Q: What surface does the nanobody cover on this target, a nucleotidyltransferase domain-containing protein from Tunicatimonas?

Target: MPLTNLLTSLLQKALPQIQAIYLFGSIAQGQSTPESDVDIAILCPERLEPLHRWNLAQQLARELHRDVDLIDLQQASTVMRFQVVSTSERIYTQDENKMAWWELQVYQLYLTLNDDRKPILDEIKKTGTIYGR

Starting nanobody: EVQLQASGGGLVQAGGSLRLSCAASRSILNAYVMGWYRQAPGKQRELVASIFGNGRTLYPDSVKGRFAISRDNAENTVYLQMNSLKPEDTAVYYCNTIFRGAGQFWGQGTQVTVSS

The two are predicted to dock like this:
């Protein structure tokens, strides 16, 4: 009865087109207690309806006897996607290569938002000029 | 602060091979992902190859089967072996390293020119 097998089975049944499942937070870090929340992030081709996501989280909570946070990565912010990709355990993927591409894109987008001016600054250092000025 | 030194570019005939090297100024053992990107004039920079900390590699279809990325942790160096080169592979090639918590670092480019 591994938690990951149960989660994967329940989620695949409820969401047949699910592309990935991530387990994060205290459980992924080996710091959980029987009362610890279960933090789950999922990716589907389409965003989940809010009521459907809430109902699925409640179903998972009943099966696991714990509170469940269920994050829809299609609707998550860039910061949240980065946090999940960088700190979690991916327990299921439909296609390993497609998810590696998706994860890399999450990293590139996050880092680009924080480092957007670096190529311009590097060019100024090389040429000694500010383009257009 | 991580400095990356890319080398190995040059002029080569179509069908030929080149090996690019990217030496890092500190240990690459804990890098999350390291990669090679290229940019041709007037085009966006694009990923050519990535290698993750767990050894997984990733290639776009345009280079899959022709290019191979590898790493030597003892030498703090990442390599890109480029075989069966085509004129459309002509670009400036950049290496890149992402460390968790330390951000993203780029090397200077090395020119690869493939003549027909």
């Amino acid at each position: 009865m591994p938690l990951t097998n149960l989660l994967t089975s329940l989620l695949q049944k409820a969401l047949p087109q699910i592309q990935a499942i991530y387990l994060f937070g205290s459980i992924a870090q080996g710091q959980s207690t029987p009362e610890s929340d279960v933090d789950i992030a999922i990716l589907c081709p389409e965003r989940l309806e809010p009521l459907h996501r809430w109902n699925l989280a409640q179903q998972l909570a009943r099966e696991l006897h714990r509170d469940v946070d269920l994050i829809d990565l299609q609707q998550a912010s860039t910061v949240m996607r980065f946090q999940v990709v960088s700190t979690s355990e991916r327990i299921y993927t439909q296609d390993e290569n497609k998810m590696a591409w998706w994860e890399l894109q999450v990293y590139q987008l996050y880092l680009t938002l924080n480092d957007d001016r670096k190529p311009i600054l590097d060019e100024i250092k090389k040429t000694g000029t500010i383009y257009g000025r | 602060e991580v400095q990356l030194q890319a080398s190995g570019g040059g002029l080569v005939q179509a069908g030929g091979s080149l090996r690019l090297s990217c030496a890092a100024s500190r240990s690459i053992l804990n890098a999350y992902v390291m990669g090679w990107y290229r940019q041709a004039p007037g085009k966006q920079r694009e990923l050519v190859a990535s290698i993750f900390g767990n050894g997984r590699t990733l290639y776009p279809d345009s280079v899959k089967g022709r290019f191979a990325i590898s790493r030597d942790n003892a030498e703090n160096t990442v390599y890109l072996q480029m075989n069966s080169l085509k004129p459309e592979d002509t670009a400036v090639y950049y290496c890149n390293t992402i460390f968790r918590g330390a951000g993203q670092f780029w090397g200077q480019g090395t020119q690869v020119t493939v003549s027909s």

A: A mostly helical face, with exposed hydrophobic side chains at Trp101, Tyr107 and Leu111 and acidic ones at Glu96 and Glu103. Numbering is sequential along each chain, not by an antibody scheme. All structures and changes in binding here are predictions, not measurements.

Q: Every swap is in the nanobody, and each variant is built on and compared with the best design so far. What does Leu58Phe/Tyr59His do?

A: It underperforms in silico. In CDR2, Leu58 rests against the target's Ala100 and Trp101, while Tyr59 only grazes Trp101. The variant has no reliable pose, so its contacts are unknown.

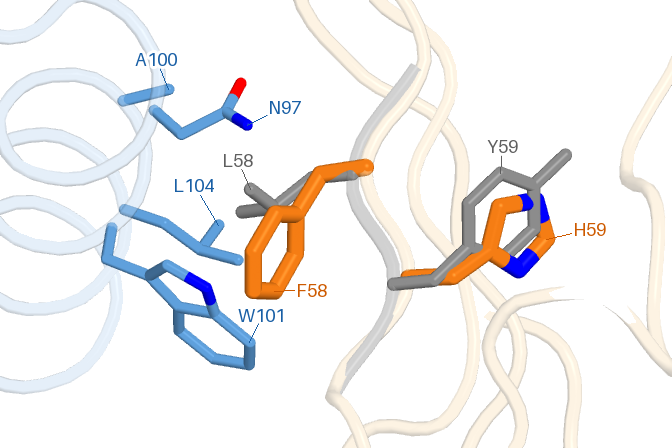
Leu58Phe/Tyr59His overlaid on the earlier pose near Ala100 and Trp101, with old side chains gray, new ones orange and target residues blue. Throughout, dashed lines are the polar contacts of just the one model drawn; the text goes by what most predictions agree on, which may be fewer bonds.

Q: And Phe52Ser/Ile98Leu/Arg100Gln?

A: This is a poorer predicted binder, also without a dependable pose. It alters two CDR3 contacts: Ile98 against the target's Tyr107 and Leu111, and Arg100's hydrogen bond to the target's Ser86 backbone. Phe52 in CDR2 makes little contact beforehand.

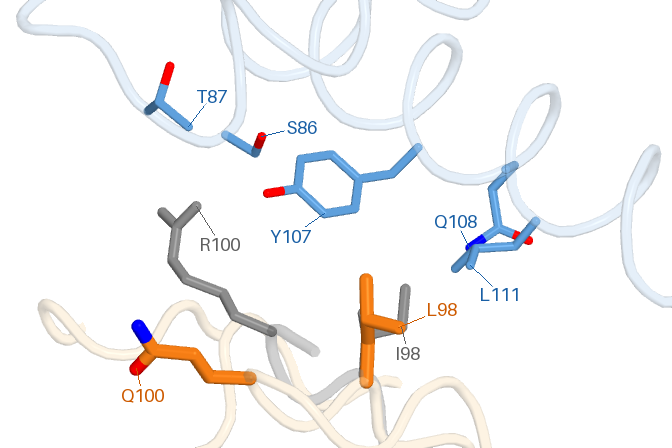
Ile98Leu and Arg100Gln overlaid on the earlier pose near Ser86, Tyr107 and Leu111.

Q: What about Leu58Val alone?

A: It underperforms in silico, and its placement is uncertain. Valine may be too short to fill the space against the target's Ala100 and Trp101.

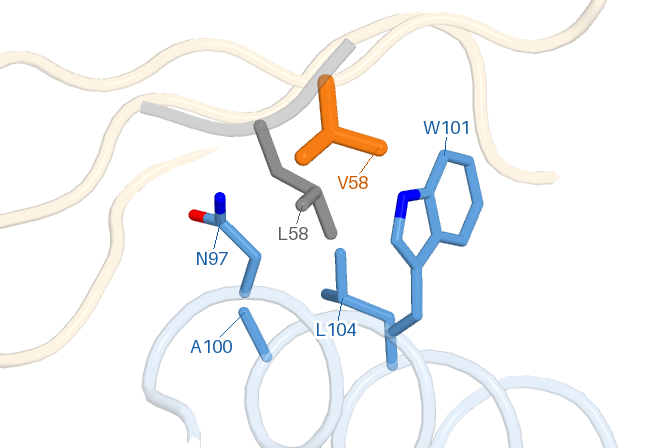
Leu58Val beside the target's Ala100 and Trp101.

Q: How does Arg56Thr fare?

A: It outperforms the start in silico and is kept. This CDR2 arginine forms a salt bridge with the target's Glu96; threonine lies against Asn97 instead. The pose shifts, and the nanobody's Asn54 hydrogen-bonds to Glu96. A compact side chain may let the loop settle more comfortably.

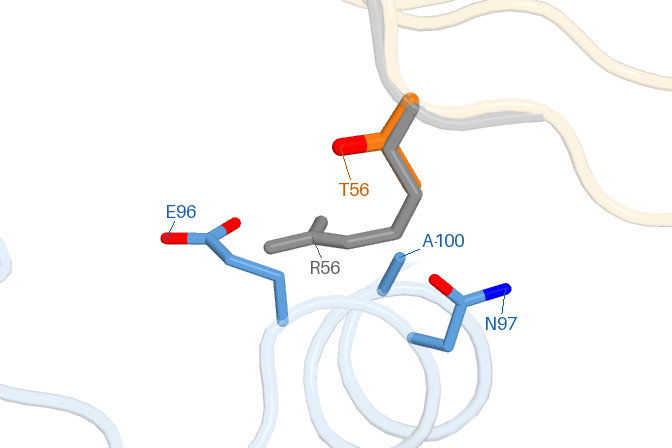
Arg56Thr near Glu96 and Asn97, with the old binder overlaid on the new pose.

Q: What comes of Tyr32Thr/Thr56Ser/Leu58Ile?

A: A much poorer predicted binder. Beforehand, Tyr32 in CDR1 lies on the target's Tyr107 and hydrogen-bonds to Glu103, while Thr56 and Leu58 both meet Asn97. No trustworthy pose emerges, and no single swap can be blamed.

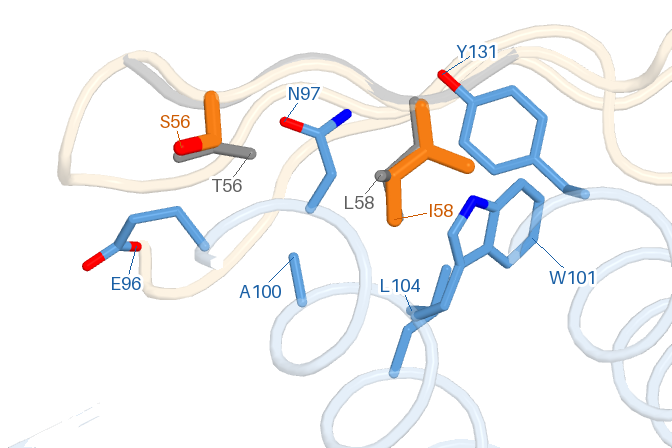
Leu58Ile and Thr56Ser overlaid on the earlier pose near Asn97, Ala100 and Trp101.

Q: And Tyr32Arg/Tyr59Leu/Arg100Leu?

A: It underperforms in silico. Arg32 forms a salt bridge with the target's Glu103 and hydrogen bonds to Tyr107 and the Val85 and Ser88 backbone. Leu100 trades a bond to the Val85 backbone for contact with Ser86, and position 59 stays peripheral. The pose shifts, parting Leu58 from Asn97. The added polar bonds may not repay the cost of burying a charge.

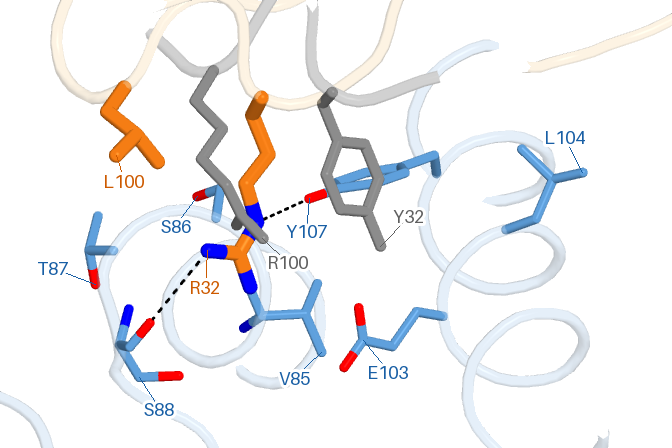
Tyr32Arg and Arg100Leu near Val85, Ser86, Glu103 and Tyr107.

Q: How about Thr57His/Leu58Met/Tyr59Leu?

A: In silico it underperforms badly, with no credible pose. Of these CDR2 residues, only Leu58 sits firmly against the target, at Asn97, Ala100 and Trp101. Flexible methionine might fit less well, though it is not tested alone.

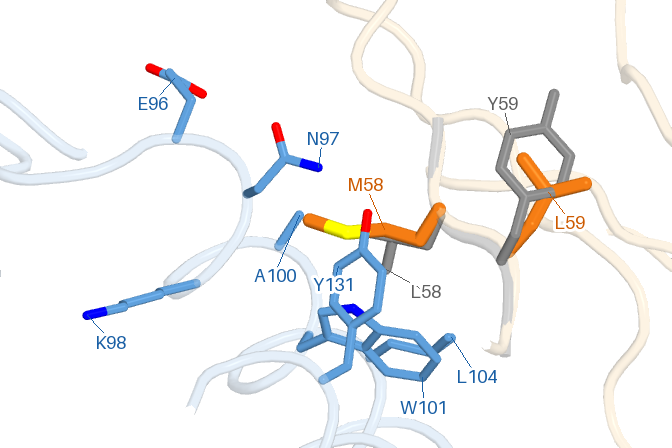
Leu58Met and Tyr59Leu overlaid on the earlier pose near Asn97, Ala100 and Trp101.

Q: What does Val33Thr/Leu58Ile give?

A: A better predicted binder, and both swaps stay. Position 33 in CDR1 just brushes the target's Leu104 either way. Ile58 leaves Asn97 but keeps Ala100 and Trp101, and framework Pro60 regains its starting contact with Trp101. Isoleucine may fit that ring more snugly, but the pair shares the credit.

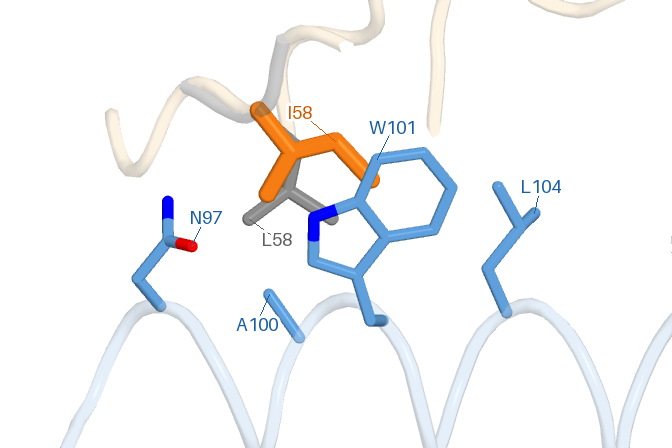
Leu58Ile near Ala100 and Trp101, with the old binder overlaid on the new pose.

Q: And Tyr32Leu/Asn54Arg/Gly101Asp?

A: It outperforms in silico and becomes the best design so far. Leu32 gives up tyrosine's bond to the target's Glu103 but nestles against Phe82, Ser86 and Tyr107, a largely aromatic site suited to leucine. Arg54 makes a salt bridge with Glu103 while lying against the like-charged Arg90. Asp101 in CDR3 has no lasting contact.

The pose shifts, bringing the nanobody's Thr33 onto Tyr107 and Phe52 onto Leu104 and Tyr107. Ile98 leaves Tyr107, and Thr57 and Arg100 lose backbone hydrogen bonds.

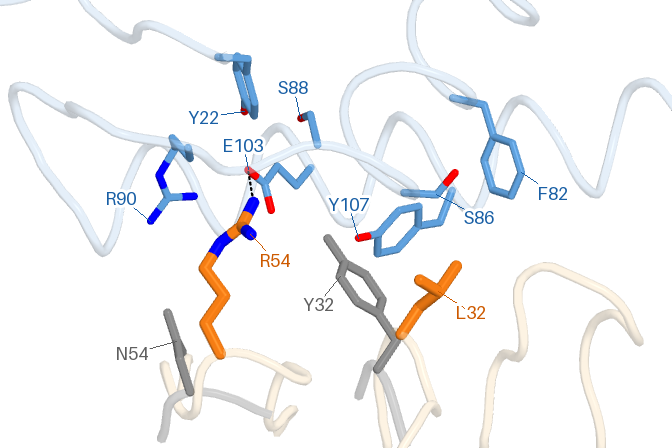
Tyr32Leu and Asn54Arg near Phe82, Arg90, Glu103 and Tyr107.

Q: What happens with Leu32Pro/Phe52Tyr/Gly103Ala?

A: The result is a far poorer predicted binder. Pro32 keeps the target's Tyr107 but loses Phe82 and Ser86. Tyr52 gains a hydrogen bond to Glu103 and leaves Leu104, while Ala103 in CDR3 makes no stable contact. Thr33 also leaves Tyr107, and Thr56 loses its hydrogen bond to Glu96. New contacts elsewhere apparently fail to compensate.

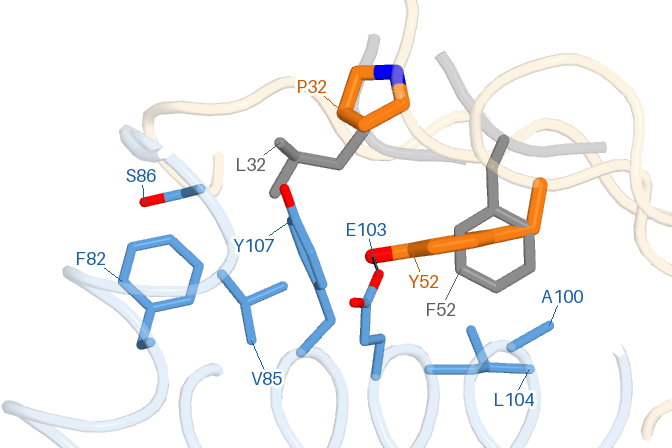
Phe52Tyr and Leu32Pro near Phe82, Glu103, Leu104 and Tyr107.

Q: And Ala102Leu?

A: Predicted binding is about the same, so it is not adopted. Neither side chain at this CDR3 position holds a contact with the target.

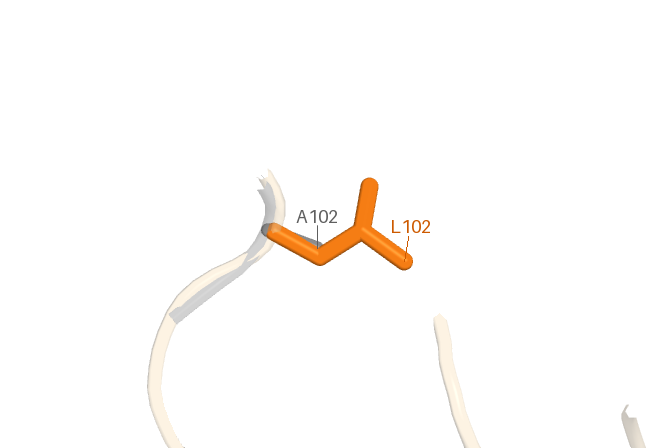
Ala102Leu, with no target residue close enough to draw.

Q: How does Thr33Tyr/Thr56Arg/Arg100Trp do?

A: It underperforms heavily in silico and cannot be placed reliably. Thr33 lies on the target's Tyr107, Thr56 bonds to Glu96, and Arg100 rests on Phe82, Ser86 and Thr87. Bulkier replacements may crowd these sites, and Arg56 undoes an earlier gain.

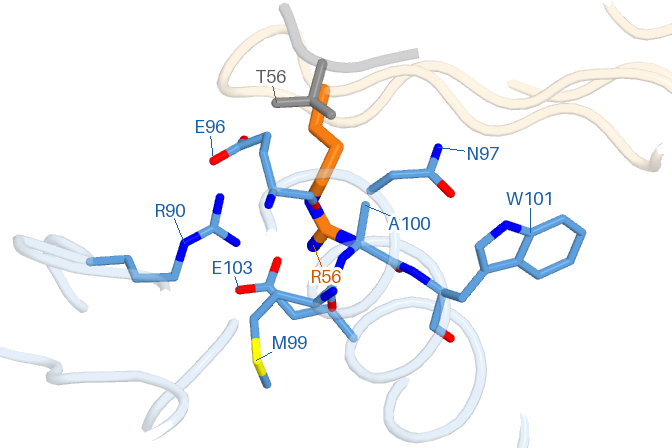
Thr56Arg overlaid on the earlier pose near Glu96 and Asn97.

Q: What about Leu29Ser?

A: It performs much the same in silico and is left out. This CDR1 position has no persistent target contact with either residue.

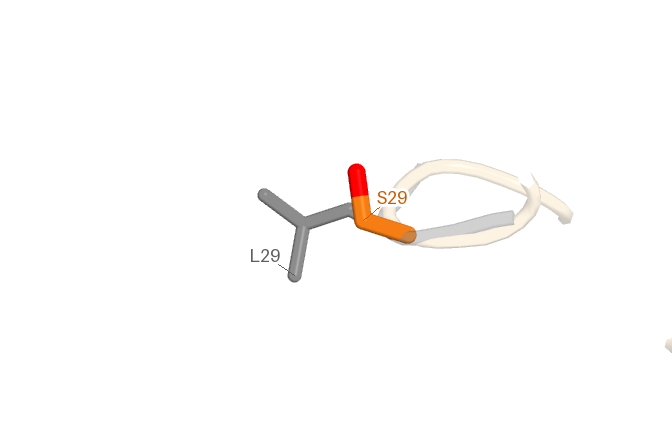
Leu29Ser, with no target residue near enough to show.

Q: And Phe52Val/Arg54Asp/Thr57Pro?

A: It is a comparable predicted binder, so nothing is kept. Val52 retains only the target's Ala100, Asp54 loses Glu103 and Arg90, and position 57 still skims Asn97. Thr56 leaves Glu96, while Thr33 gains Leu104. The contacts don't explain why these losses cost so little.

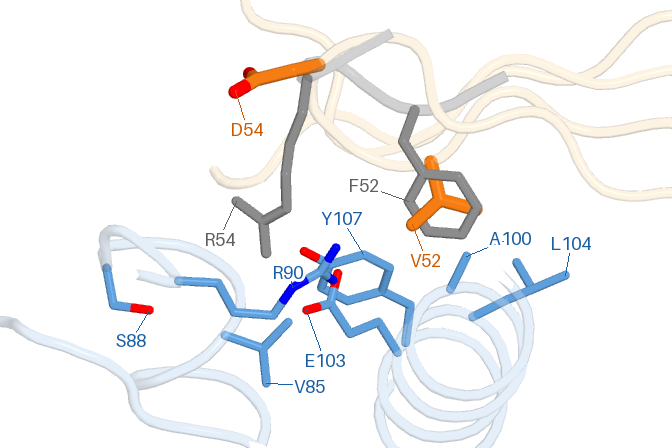
Phe52Val and Arg54Asp near Arg90, Ala100, Glu103 and Tyr107.

Q: What of Gly53Ser/Ala102Leu?

A: There is no clear change in silico, and neither swap stays. These CDR2 and CDR3 positions lack regular target contacts before and after.

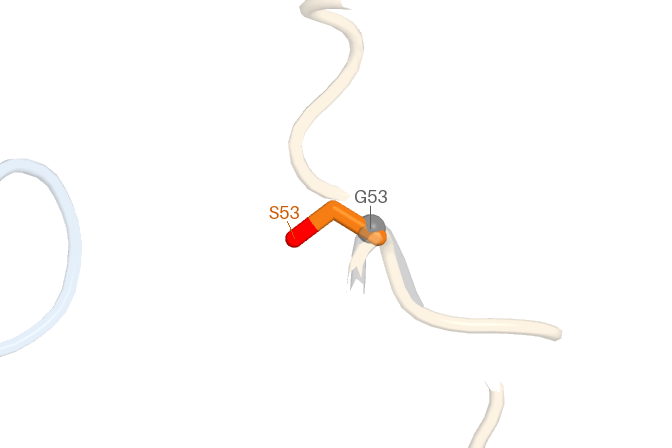
Gly53Ser, with no target residue within drawing range.

Q: And Arg54Asn/Ala102Leu?

A: It comes out level in silico, so Arg54 remains. Asn54 loses the salt bridge to the target's Glu103 and only brushes Arg90 and Glu96; Leu102 stays clear. Repulsion from Arg90 may offset that bridge. This suggests the earlier gain owes more to Leu32 or Asp101, of which only Leu32 contacts the target.

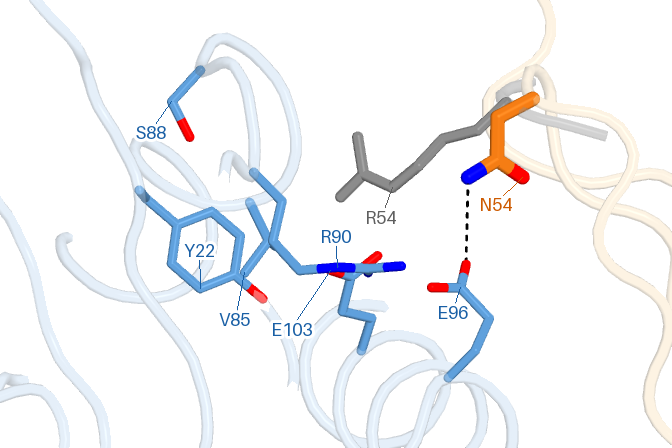
Arg54Asn near Arg90, Glu96 and Glu103.

Q: How does Arg54Lys/Ile98Pro fare?

A: It is a much poorer predicted binder, with no reliable pose. Lysine keeps Arg54's charge, and that position tolerates other swaps. Proline is the likelier cause, since it replaces the isoleucine lying on the target's Leu111 and may distort the base of CDR3.

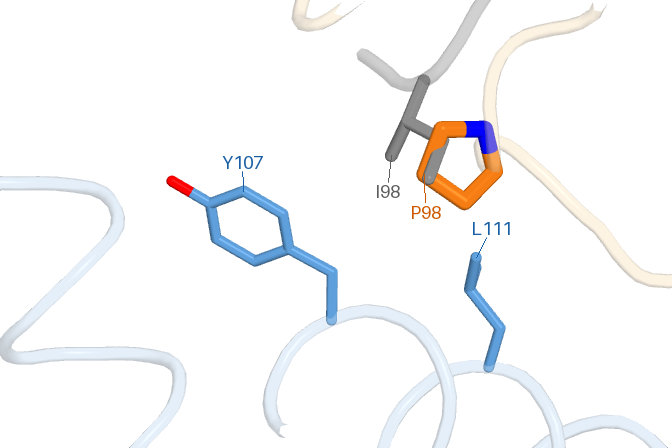
Ile98Pro overlaid on the earlier pose near Tyr107 and Leu111.

Q: Which design is best overall?

A: The one carrying Tyr32Leu/Val33Thr/Asn54Arg/Arg56Thr/Leu58Ile/Gly101Asp. It is a far better predicted binder than the start, with a confidently modelled interface.

Final nanobody: EVQLQASGGGLVQAGGSLRLSCAASRSILNALTMGWYRQAPGKQRELVASIFGRGTTIYPDSVKGRFAISRDNAENTVYLQMNSLKPEDTAVYYCNTIFRDAGQFWGQGTQVTVSS

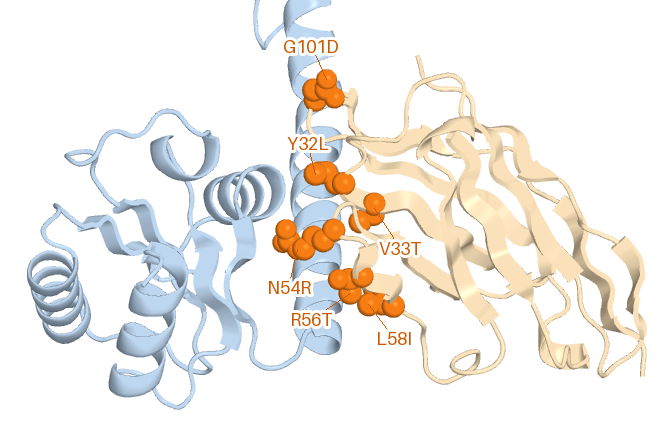
The final complex, with the target pale blue, the binder pale orange and changed side chains as orange spheres.

Q: What does this target want from a binder?

A: The predictions favor hydrophobic cover for its exposed rings. The nanobody's Leu32, Thr33 and Phe52 surround the target's Tyr107, with Leu32 also reaching Phe82, although valine at 52 is tolerated in one combination. Ile58, Leu47 and Pro60 cover the target's Trp101, and position 58 seems to need a branched aliphatic side chain larger than valine.

They also favor small, polar threonine over arginine at 56, beside the target's Glu96. Unchanged contacts complete the interface: Ile98 and Gln104 on the target's Leu111, Tyr37 hydrogen-bonded to Gln108, and Arg100 along Phe82, Ser86 and Thr87.

Salt bridges are no dependable route to better predicted binding here, and swaps at 29, 53 and 102 do little. On the evidence of combined swaps only, the predictions favor avoiding proline at 32 or 98 and added bulk at 33 or 100.